# Nanobody substitutions against a putative LytTR family protein

The target is a putative LytTR family DNA-binding protein from Flavihumibacter petaseus NBRC 106054, or possibly one domain of it.

Target sequence: MTVNRLIYFWVDRELIGVDPAHIIVLQADKAYTIVHLISNTSFQANGTLNTVLNKLPPDVFIRVHRSFAVALPYILKVNKKFVTMGKTDIAVGAQYYPDLVSKLAIIV

Starting nanobody, numbered sequentially along the chain: QVQLQESGGGLVQPGGSLRLSCAASGSISDYLAMGWYRQPPGKQREWVATIFAVGIIFYADSVKGRFAISRDNAKNTVYLQMNDLKPEDTAVYYCNANDLFPSSWGQGTQVTVSS

In silico complex, binder last:
């Protein structure tokens, strides 16, 4: 059994604790990262997308675009141009595609 | 945008059960997530449960073990089975279809738990 440890983000002057399983998408916004949650809410955290990703579980979150990282468990389809997570397609940058594919559990 | 209509609300005694339905005007099968939210009297809307297109389900701590979210894609309907209802579950319940950037909300159905 796994006890989930919260990940803390700086939001303004506070540390906000988040269960990493509740994070769906991370979106770059200049010097900040928008954290999209399972509750259909989001918040703006201090730190660039790279800085935030370095502190998240590397087997769960993968950068797919200069502006987006996604949580692997929510991916429905992947091709060279898009990650599909429902009706929403997130663009895949060419430089990110090989690493994305390497993290997928591909059968046959 | 899909149109959502909730139903199944009403007055129920503590310990009772209700099943909420959310009928969609179109396909729900490939939305990122379908969810239930509630707004208690005088409070902000709060998250209740989410079912993702991939099949993953999450519940708010306050409803775990008592509520169950499900969907029937053939009927374009999402359900919330609510058991062991408590007075603090009193709220307007809203259905939501989430596709990250655009999101669709229903108009809500009132649930009142009182003796």
């Amino acid at each position: 059994m796994t006890v989930n440890r919260l990940i803390y983000f700086w939001v303004d002057r506070e540390l906000i604790g988040v269960d990493p399983a509740h994070i769906i998408v991370l979106q770059a916004d200049k010097a900040y990262t928008i954290v999209h949650l399972i509750s259909n809410t989001s918040f703006q955290a201090n730190g660039t997308l790279n800085t935030v990703l370095n502190k998240l579980p590397p087997d769960v979150f993968i950068r797919v675009h200069r502006s987006f990282a996604v949580a692997l468990p929510y991916i429905l389809k992947v091709n060279k141009k898009f990650v599909t997570m429902g009706k929403t397609d997130i663009a895949v940058g060419a430089q990110y595609y090989p690493d994305l594919v390497s993290k997928l559990a591909i059968i046959v | 945008q899909v149109q959502l209509q909730e139903s199944g609300g009403g007055l129920v005694q503590p310990g009772g059960s209700l099943r909420l339905s959310c009928a969609a005007s179109g396909s729900i099968s490939d939305y990122l997530a379908m969810g239930w939210y509630r707004q208690p009297p005088g409070k902000q809307r709060e998250w209740v449960a989410t079912i993702f297109a991939v099949g993953i389900i999450f519940y708010a701590d306050s409803v775990k073990g008592r509520f169950a979210i499900s969907r029937d894609n053939a009927k374009n309907t999402v359900y919330l089975q609510m058991n062991d209802l408590k007075p603090e579950d009193t709220a307007v319940y809203y259905c939501n279809a989430n596709d990250l950037f655009p999101s669709s909300w229903g108009q809500g159905t009132q649930v009142t738990v009182s003796s």

Every structure and effect on binding described here is a computed prediction, plausible perhaps, but never measured.

## CDR1 and CDR3 near target Met85 and Thr88

Problem 1. The starting nanobody is the first incumbent, the design to beat. Its CDR1 residue Leu32 rests against Met85 in a target loop. What is the predicted verdict on Leu32→Ile?

Solution. Strongly detrimental. The variant has no reliable pose from which to read contacts. Isoleucine is as nonpolar as leucine but branches closer to the backbone, so this site may be sensitive to shape.

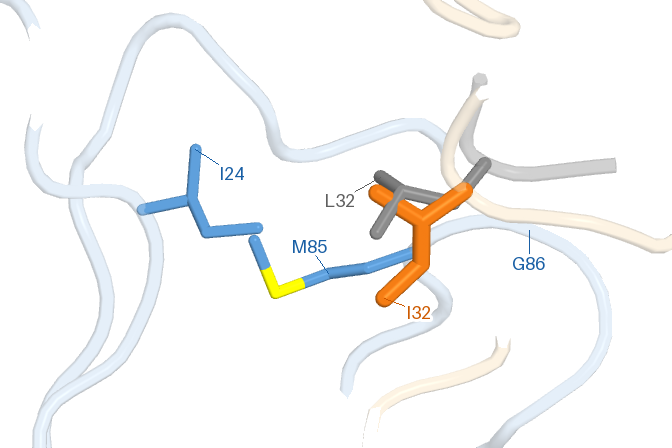
Leu32→Ile near target Ile24, Met85 and Gly86, with the old side chain gray, the new one orange and target residues blue. In every panel, a dashed line is a polar contact in that particular model; the text counts only contacts that most of the models share.

Problem 2. In the binder's CDR3, Phe101 touches target Phe68 and Thr88. Is the Phe101→Tyr variant predicted to be the better binder?

Solution. No, it is predicted to be far worse, and its placement is uncertain. Tyrosine adds only a hydroxyl, which may lack room or a hydrogen-bonding partner here.

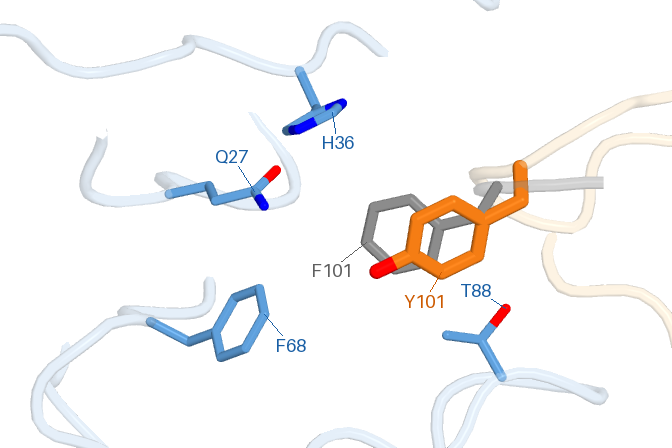
Phe101→Tyr with target Gln27, His36, Phe68 and Thr88.

## CDR2 beside target Tyr74

Problem 3. Binder Phe52, in CDR2, lies against a largely nonpolar patch formed by target Ile24, Ile38 and Tyr74. Does Phe52→Pro enhance predicted binding?

Solution. No, it greatly diminishes it, and no convincing complex emerges. Proline has little reach and constrains the backbone, so it probably leaves the patch uncovered and may distort CDR2.

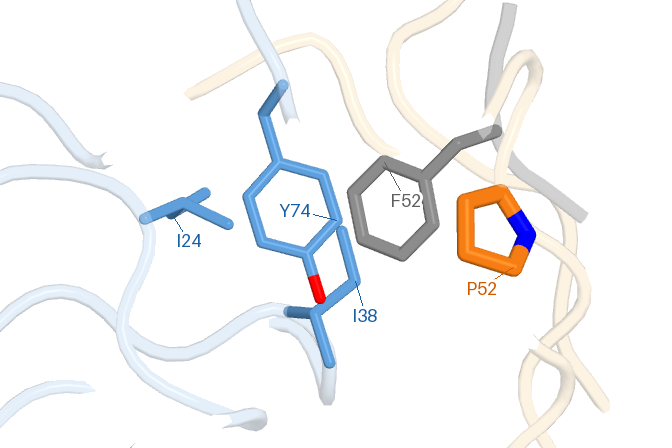
Phe52→Pro with target Ile24, Ile38 and Tyr74.

Problem 4. Binder Phe52 still contacts target Ile24, Ile38 and Tyr74. What is the predicted verdict on Phe52→Met?

Solution. Beneficial, and this variant becomes the incumbent. Met52 keeps the same partners. Elsewhere, binder Trp47 gains contact with target His22, binder Thr50 with target Ile38, and binder Leu100 with target His36. Binder Ile56 parts from target Pro73, and binder Phe101 from target Thr88. A long, flexible, nonpolar chain may cover the patch while letting its neighbors settle more comfortably than a rigid ring does.

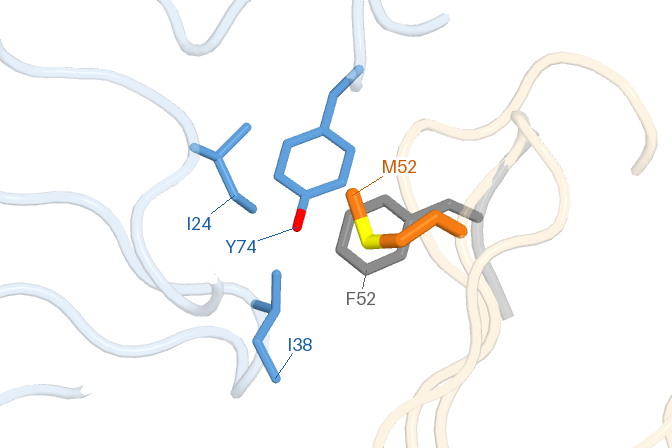
Phe52→Met with target Ile24, Ile38 and Tyr74.

Problem 5. Further along the binder's CDR2, Val54 touches target Tyr74 and Leu76. Is the Val54→Thr variant expected to bind better than the incumbent?

Solution. No, it is predicted to be comparable, so Val54 stays. Threonine, similar in shape but more polar, keeps the contact with target Tyr74 and loses the one with Leu76. The lost contact seems to contribute little.

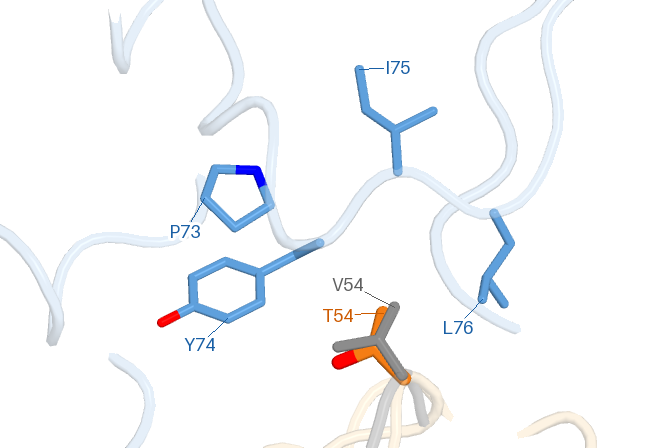
Val54→Thr with target Pro73, Tyr74, Ile75 and Leu76.

## The target's strands, helices and Lys87 loop

Problem 6. Binder Leu100, in CDR3, sits against Val25 and His36 on the target's strands. Is predicted binding enhanced by Leu100→Val?

Solution. No, it is diminished. Val100 touches the same residues, but binder Met52 loses contact with target Ile24. The shorter side chain probably fills the site less well, and may shift the binder enough to loosen CDR2.

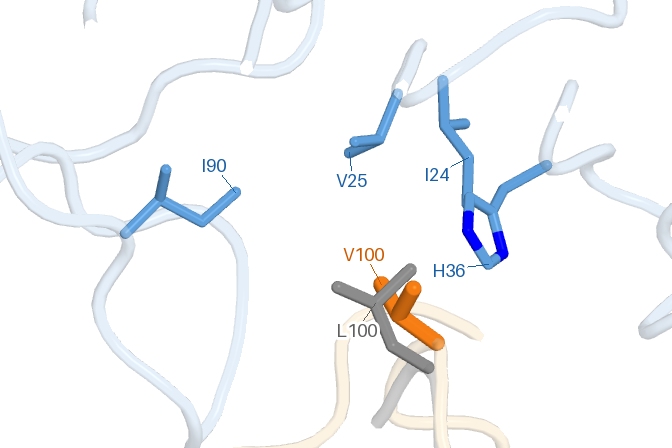
Leu100→Val with target Ile24, Val25, His36 and Ile90.

Problem 7. The incumbent keeps Leu100 against target Val25 and His36. What verdict do the predictions give on Leu100→Arg?

Solution. Highly detrimental, with no trustworthy pose. Arginine has ample length, but its charged tip needs water or a polar partner, and burying it near target Val25 is likely to be costly.

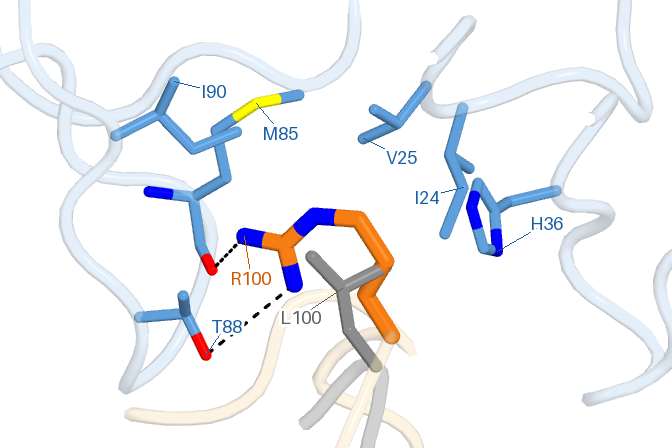
Leu100→Arg with target Ile24, Val25, His36, Met85, Thr88 and Ile90.

Problem 8. Binder Phe58, in CDR2, contacts target Ile38 along with the helical residues Ala21, His22 and Tyr74. Is the Phe58→Leu variant the better binder in prediction?

Solution. No, it is predicted to be much worse and cannot be placed with confidence. Leucine preserves nonpolar character, which suggests that the breadth or flatness of the ring matters in bridging these target residues.

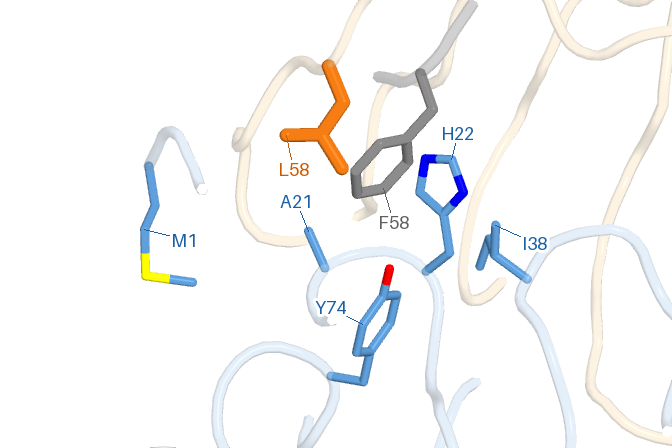
Phe58→Leu with target Met1, Ala21, His22, Ile38 and Tyr74.

Problem 9. In CDR1, binder Asp30 lies against target Lys87, and their backbones share a hydrogen bond. Does Asp30→Ser enhance modelled binding?

Solution. No, it is essentially unaltered, and Asp30 is retained. Ser30 keeps the backbone bond but no longer nestles against the lysine, while binder Asp99 loses its packing with target Thr88. The negative charge seems dispensable, and a backbone bond can survive a change of side chain.

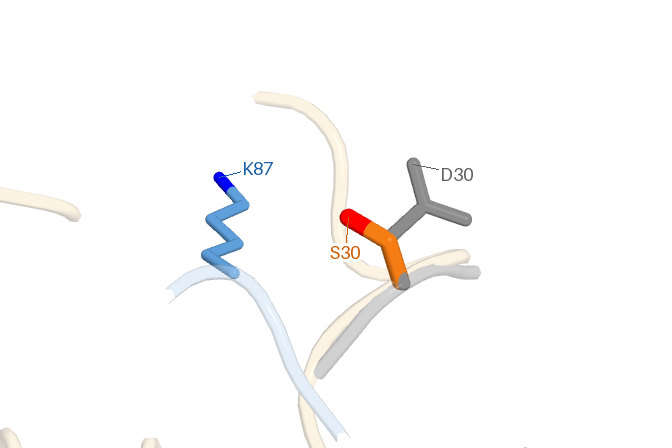
Asp30→Ser with target Lys87.

## Around the target's His36 to Asn40 stretch

Problem 10. Binder Thr50, in CDR2, presses against target Ile38 and hydrogen-bonds to its backbone. What is the predicted verdict on Thr50→Ala?

Solution. Detrimental. Ala50 only grazes target Ile38, and binder Phe101 regaining contact with target Thr88 does not compensate. Alanine removes both the hydroxyl and some bulk, so this round alone cannot tell which loss matters.

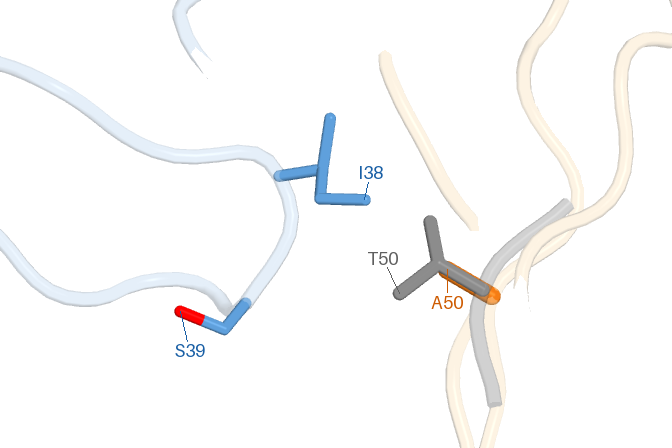
Thr50→Ala with target Ile38 and Ser39.

Problem 11. Binder Asp99, in CDR3, touches target Lys87 and Thr88, hydrogen-bonding to the backbone of both and to the Thr88 side chain. Is the Asp99→Tyr variant predicted to bind better?

Solution. No, it is predicted to be worse. Tyr99 lies instead against target Ile38, Ser39 and Asn40, bonding to the Ile38 backbone, while binder Leu100 picks up target Thr88. These new contacts apparently fail to replace the compact polar network that aspartate forms.

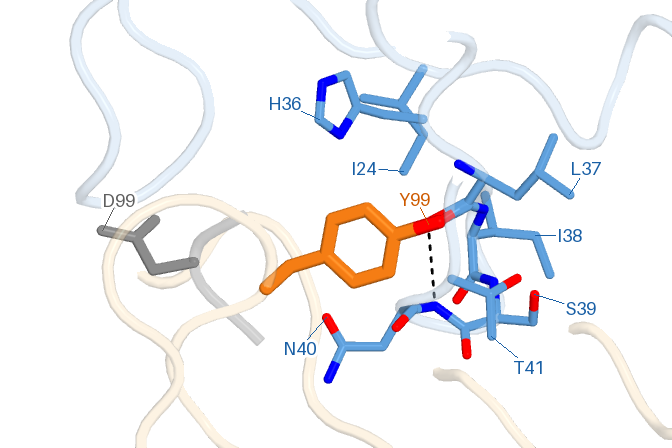
Asp99→Tyr with target Ile24, His36, Leu37, Ile38, Ser39, Asn40 and Thr41.

Problem 12. The ring of binder Phe58 spans target Ala21, His22, Ile38 and Tyr74. Is predicted binding enhanced by Phe58→Lys?

Solution. No, it falls sharply, and the pose is unreliable. Lysine brings a narrow chain and a charge to a largely nonpolar site. Since uncharged leucine also fares badly, the missing ring is the simplest shared explanation.

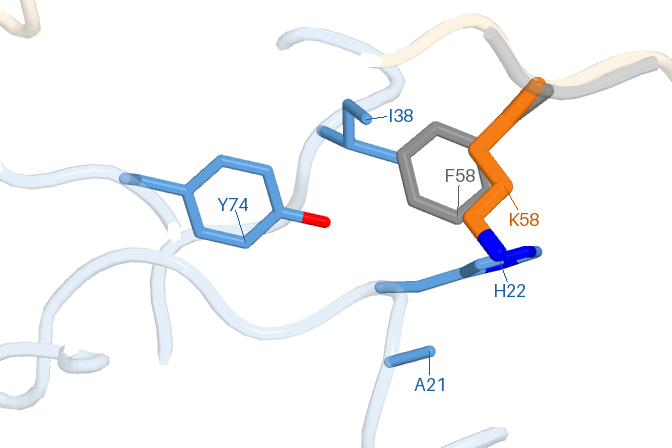
Phe58→Lys with target Ala21, His22, Ile38 and Tyr74.

Problem 13. Binder Leu100 contacts target Val25 and His36. What is the predicted verdict on Leu100→Asp?

Solution. Severely detrimental, with no dependable model of the complex. Aspartate is both short and charged. Together with the arginine round, this suggests that the site disfavors charge of either sign, even with a histidine nearby.

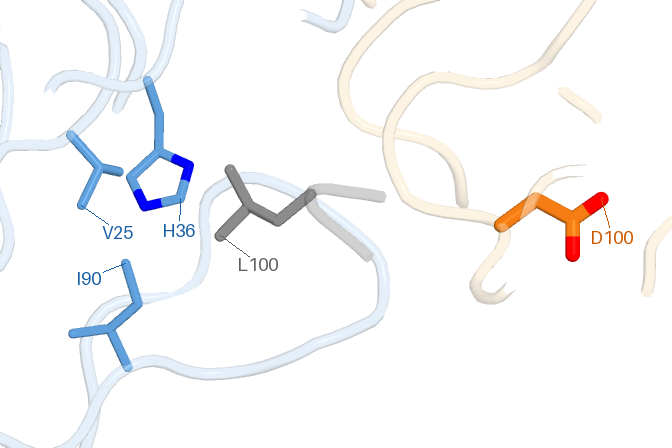
Leu100→Asp laid onto the incumbent's pose, with target Val25, His36 and Ile90.

Problem 14. At the base of CDR3, binder Asn96 hydrogen-bonds to target Asn40. Is the Asn96→Gln variant expected to be the better binder?

Solution. No, it is predicted to be far worse. Gln96 bonds to the backbone of target Ser39 instead. Binder Asn98 gains a bond to the target Ile38 backbone, and binder Leu100 touches target Ile24 and bonds through its own backbone to target Asn40.

Meanwhile, binder Thr50 loses its bond to target Ile38, and the framework residues Tyr37 and Trp47 lose packing with target Asn40 and Ser39, respectively. The extra methylene seems to push the interface into a poorer arrangement, despite the new bonds.

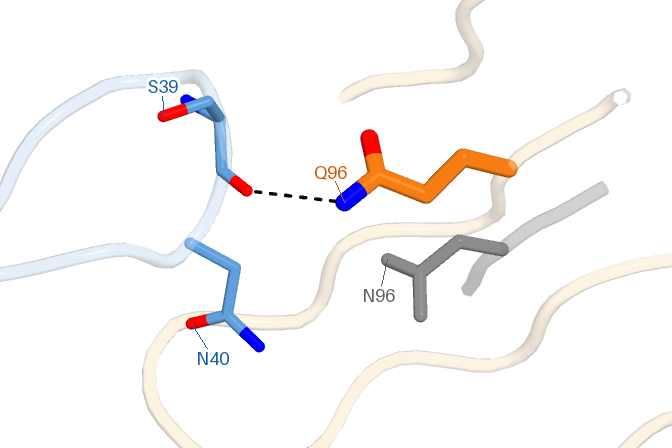
Asn96→Gln with target Ser39 and Asn40.

## The nonpolar surface around target Ile24 and Ile38

Problem 15. In the incumbent, CDR1 residue Leu32 touches target Ile24 as well as Met85. Does Leu32→Ser enhance predicted binding?

Solution. No, it is greatly diminished, and no credible pose results. Small, polar serine probably leaves these nonpolar residues uncovered. Given the isoleucine round, the site appears to need leucine's shape as well as its oily character.

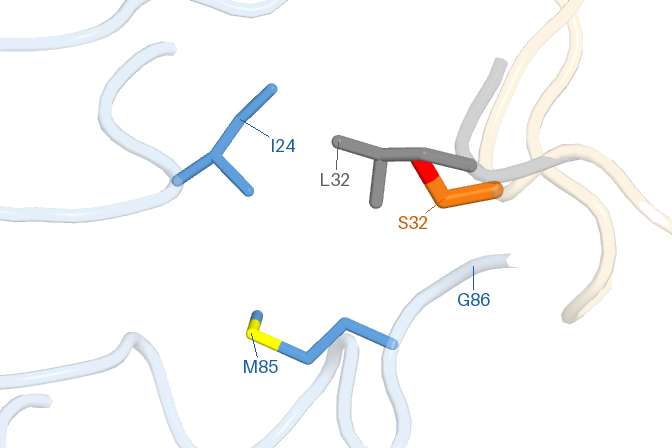
Leu32→Ser laid onto the incumbent's pose, with target Ile24, Met85 and Gly86.

Problem 16. Binder Thr50 has both a packing contact with target Ile38 and a hydrogen bond to its backbone. What is the predicted verdict on Thr50→Ile?

Solution. Beneficial, so Ile50 joins Met52 in a new incumbent. Ile50 rests against target Ile38 without the hydrogen bond. Binder Tyr37 loses contact with target Asn40, binder Trp47 with target Ile38, and binder Asn96 gives up its bond to target Asn40.

The contacts alone do not explain the gain. With alanine worse and isoleucine better, however, nonpolar bulk seems to matter more here than the hydroxyl. The result also suggests that the harm from Asn96→Gln involves more than a lost bond to target Asn40.

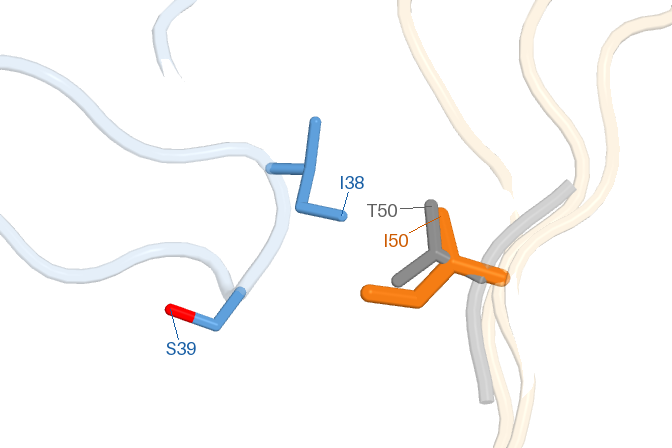
Thr50→Ile with target Ile38 and Ser39.

Problem 17. Binder Leu100 still lies against target Val25 and His36. Is the Leu100→Phe variant predicted to be the better binder?

Solution. No, it is predicted to be comparable, and the incumbent stands. Phe100 keeps the same partners. The site appears to accept a nonpolar side chain larger than leucine without rewarding the extra size.

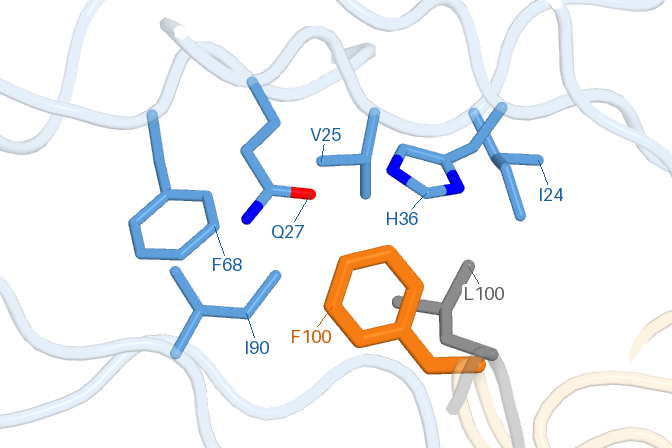
Leu100→Phe with target Ile24, Val25, Gln27, His36, Phe68 and Ile90.

## The whole interface

The best design carries Thr50→Ile and Phe52→Met. It is predicted to bind far better than the starting nanobody, although its modelled interface is only moderately certain.

Final sequence: QVQLQESGGGLVQPGGSLRLSCAASGSISDYLAMGWYRQPPGKQREWVAIIMAVGIIFYADSVKGRFAISRDNAKNTVYLQMNDLKPEDTAVYYCNANDLFPSSWGQGTQVTVSS

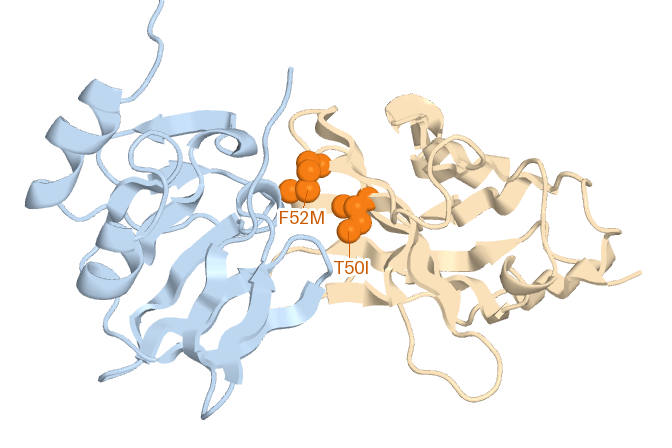
The final complex, with the target pale blue, the binder pale orange and the side chains that differ from the start as orange spheres.

The predictions favor well-fitted nonpolar cover for target Ile24, Ile38 and Tyr74. In the binder's CDR2, that means isoleucine at 50, flexible methionine at 52 and the phenylalanine ring at 58. They also favor leucine at binder position 32, against target Ile24 and Met85, and leucine or phenylalanine at 100, against target Val25 and His36.

Among the binder's polar residues, they favor Asp99 for its bonds to target Lys87 and Thr88, and the shorter asparagine over glutamine at 96. Binder positions 30 and 54 look more forgiving, accepting serine and threonine, respectively.

The predictions argue against charge at binder positions 58 and 100, smaller side chains at 32, 50, 58 and 100, and proline at 52. Even conservative substitutions need caution against this target, since Leu32→Ile, Asn96→Gln and Phe101→Tyr each carry a large predicted cost.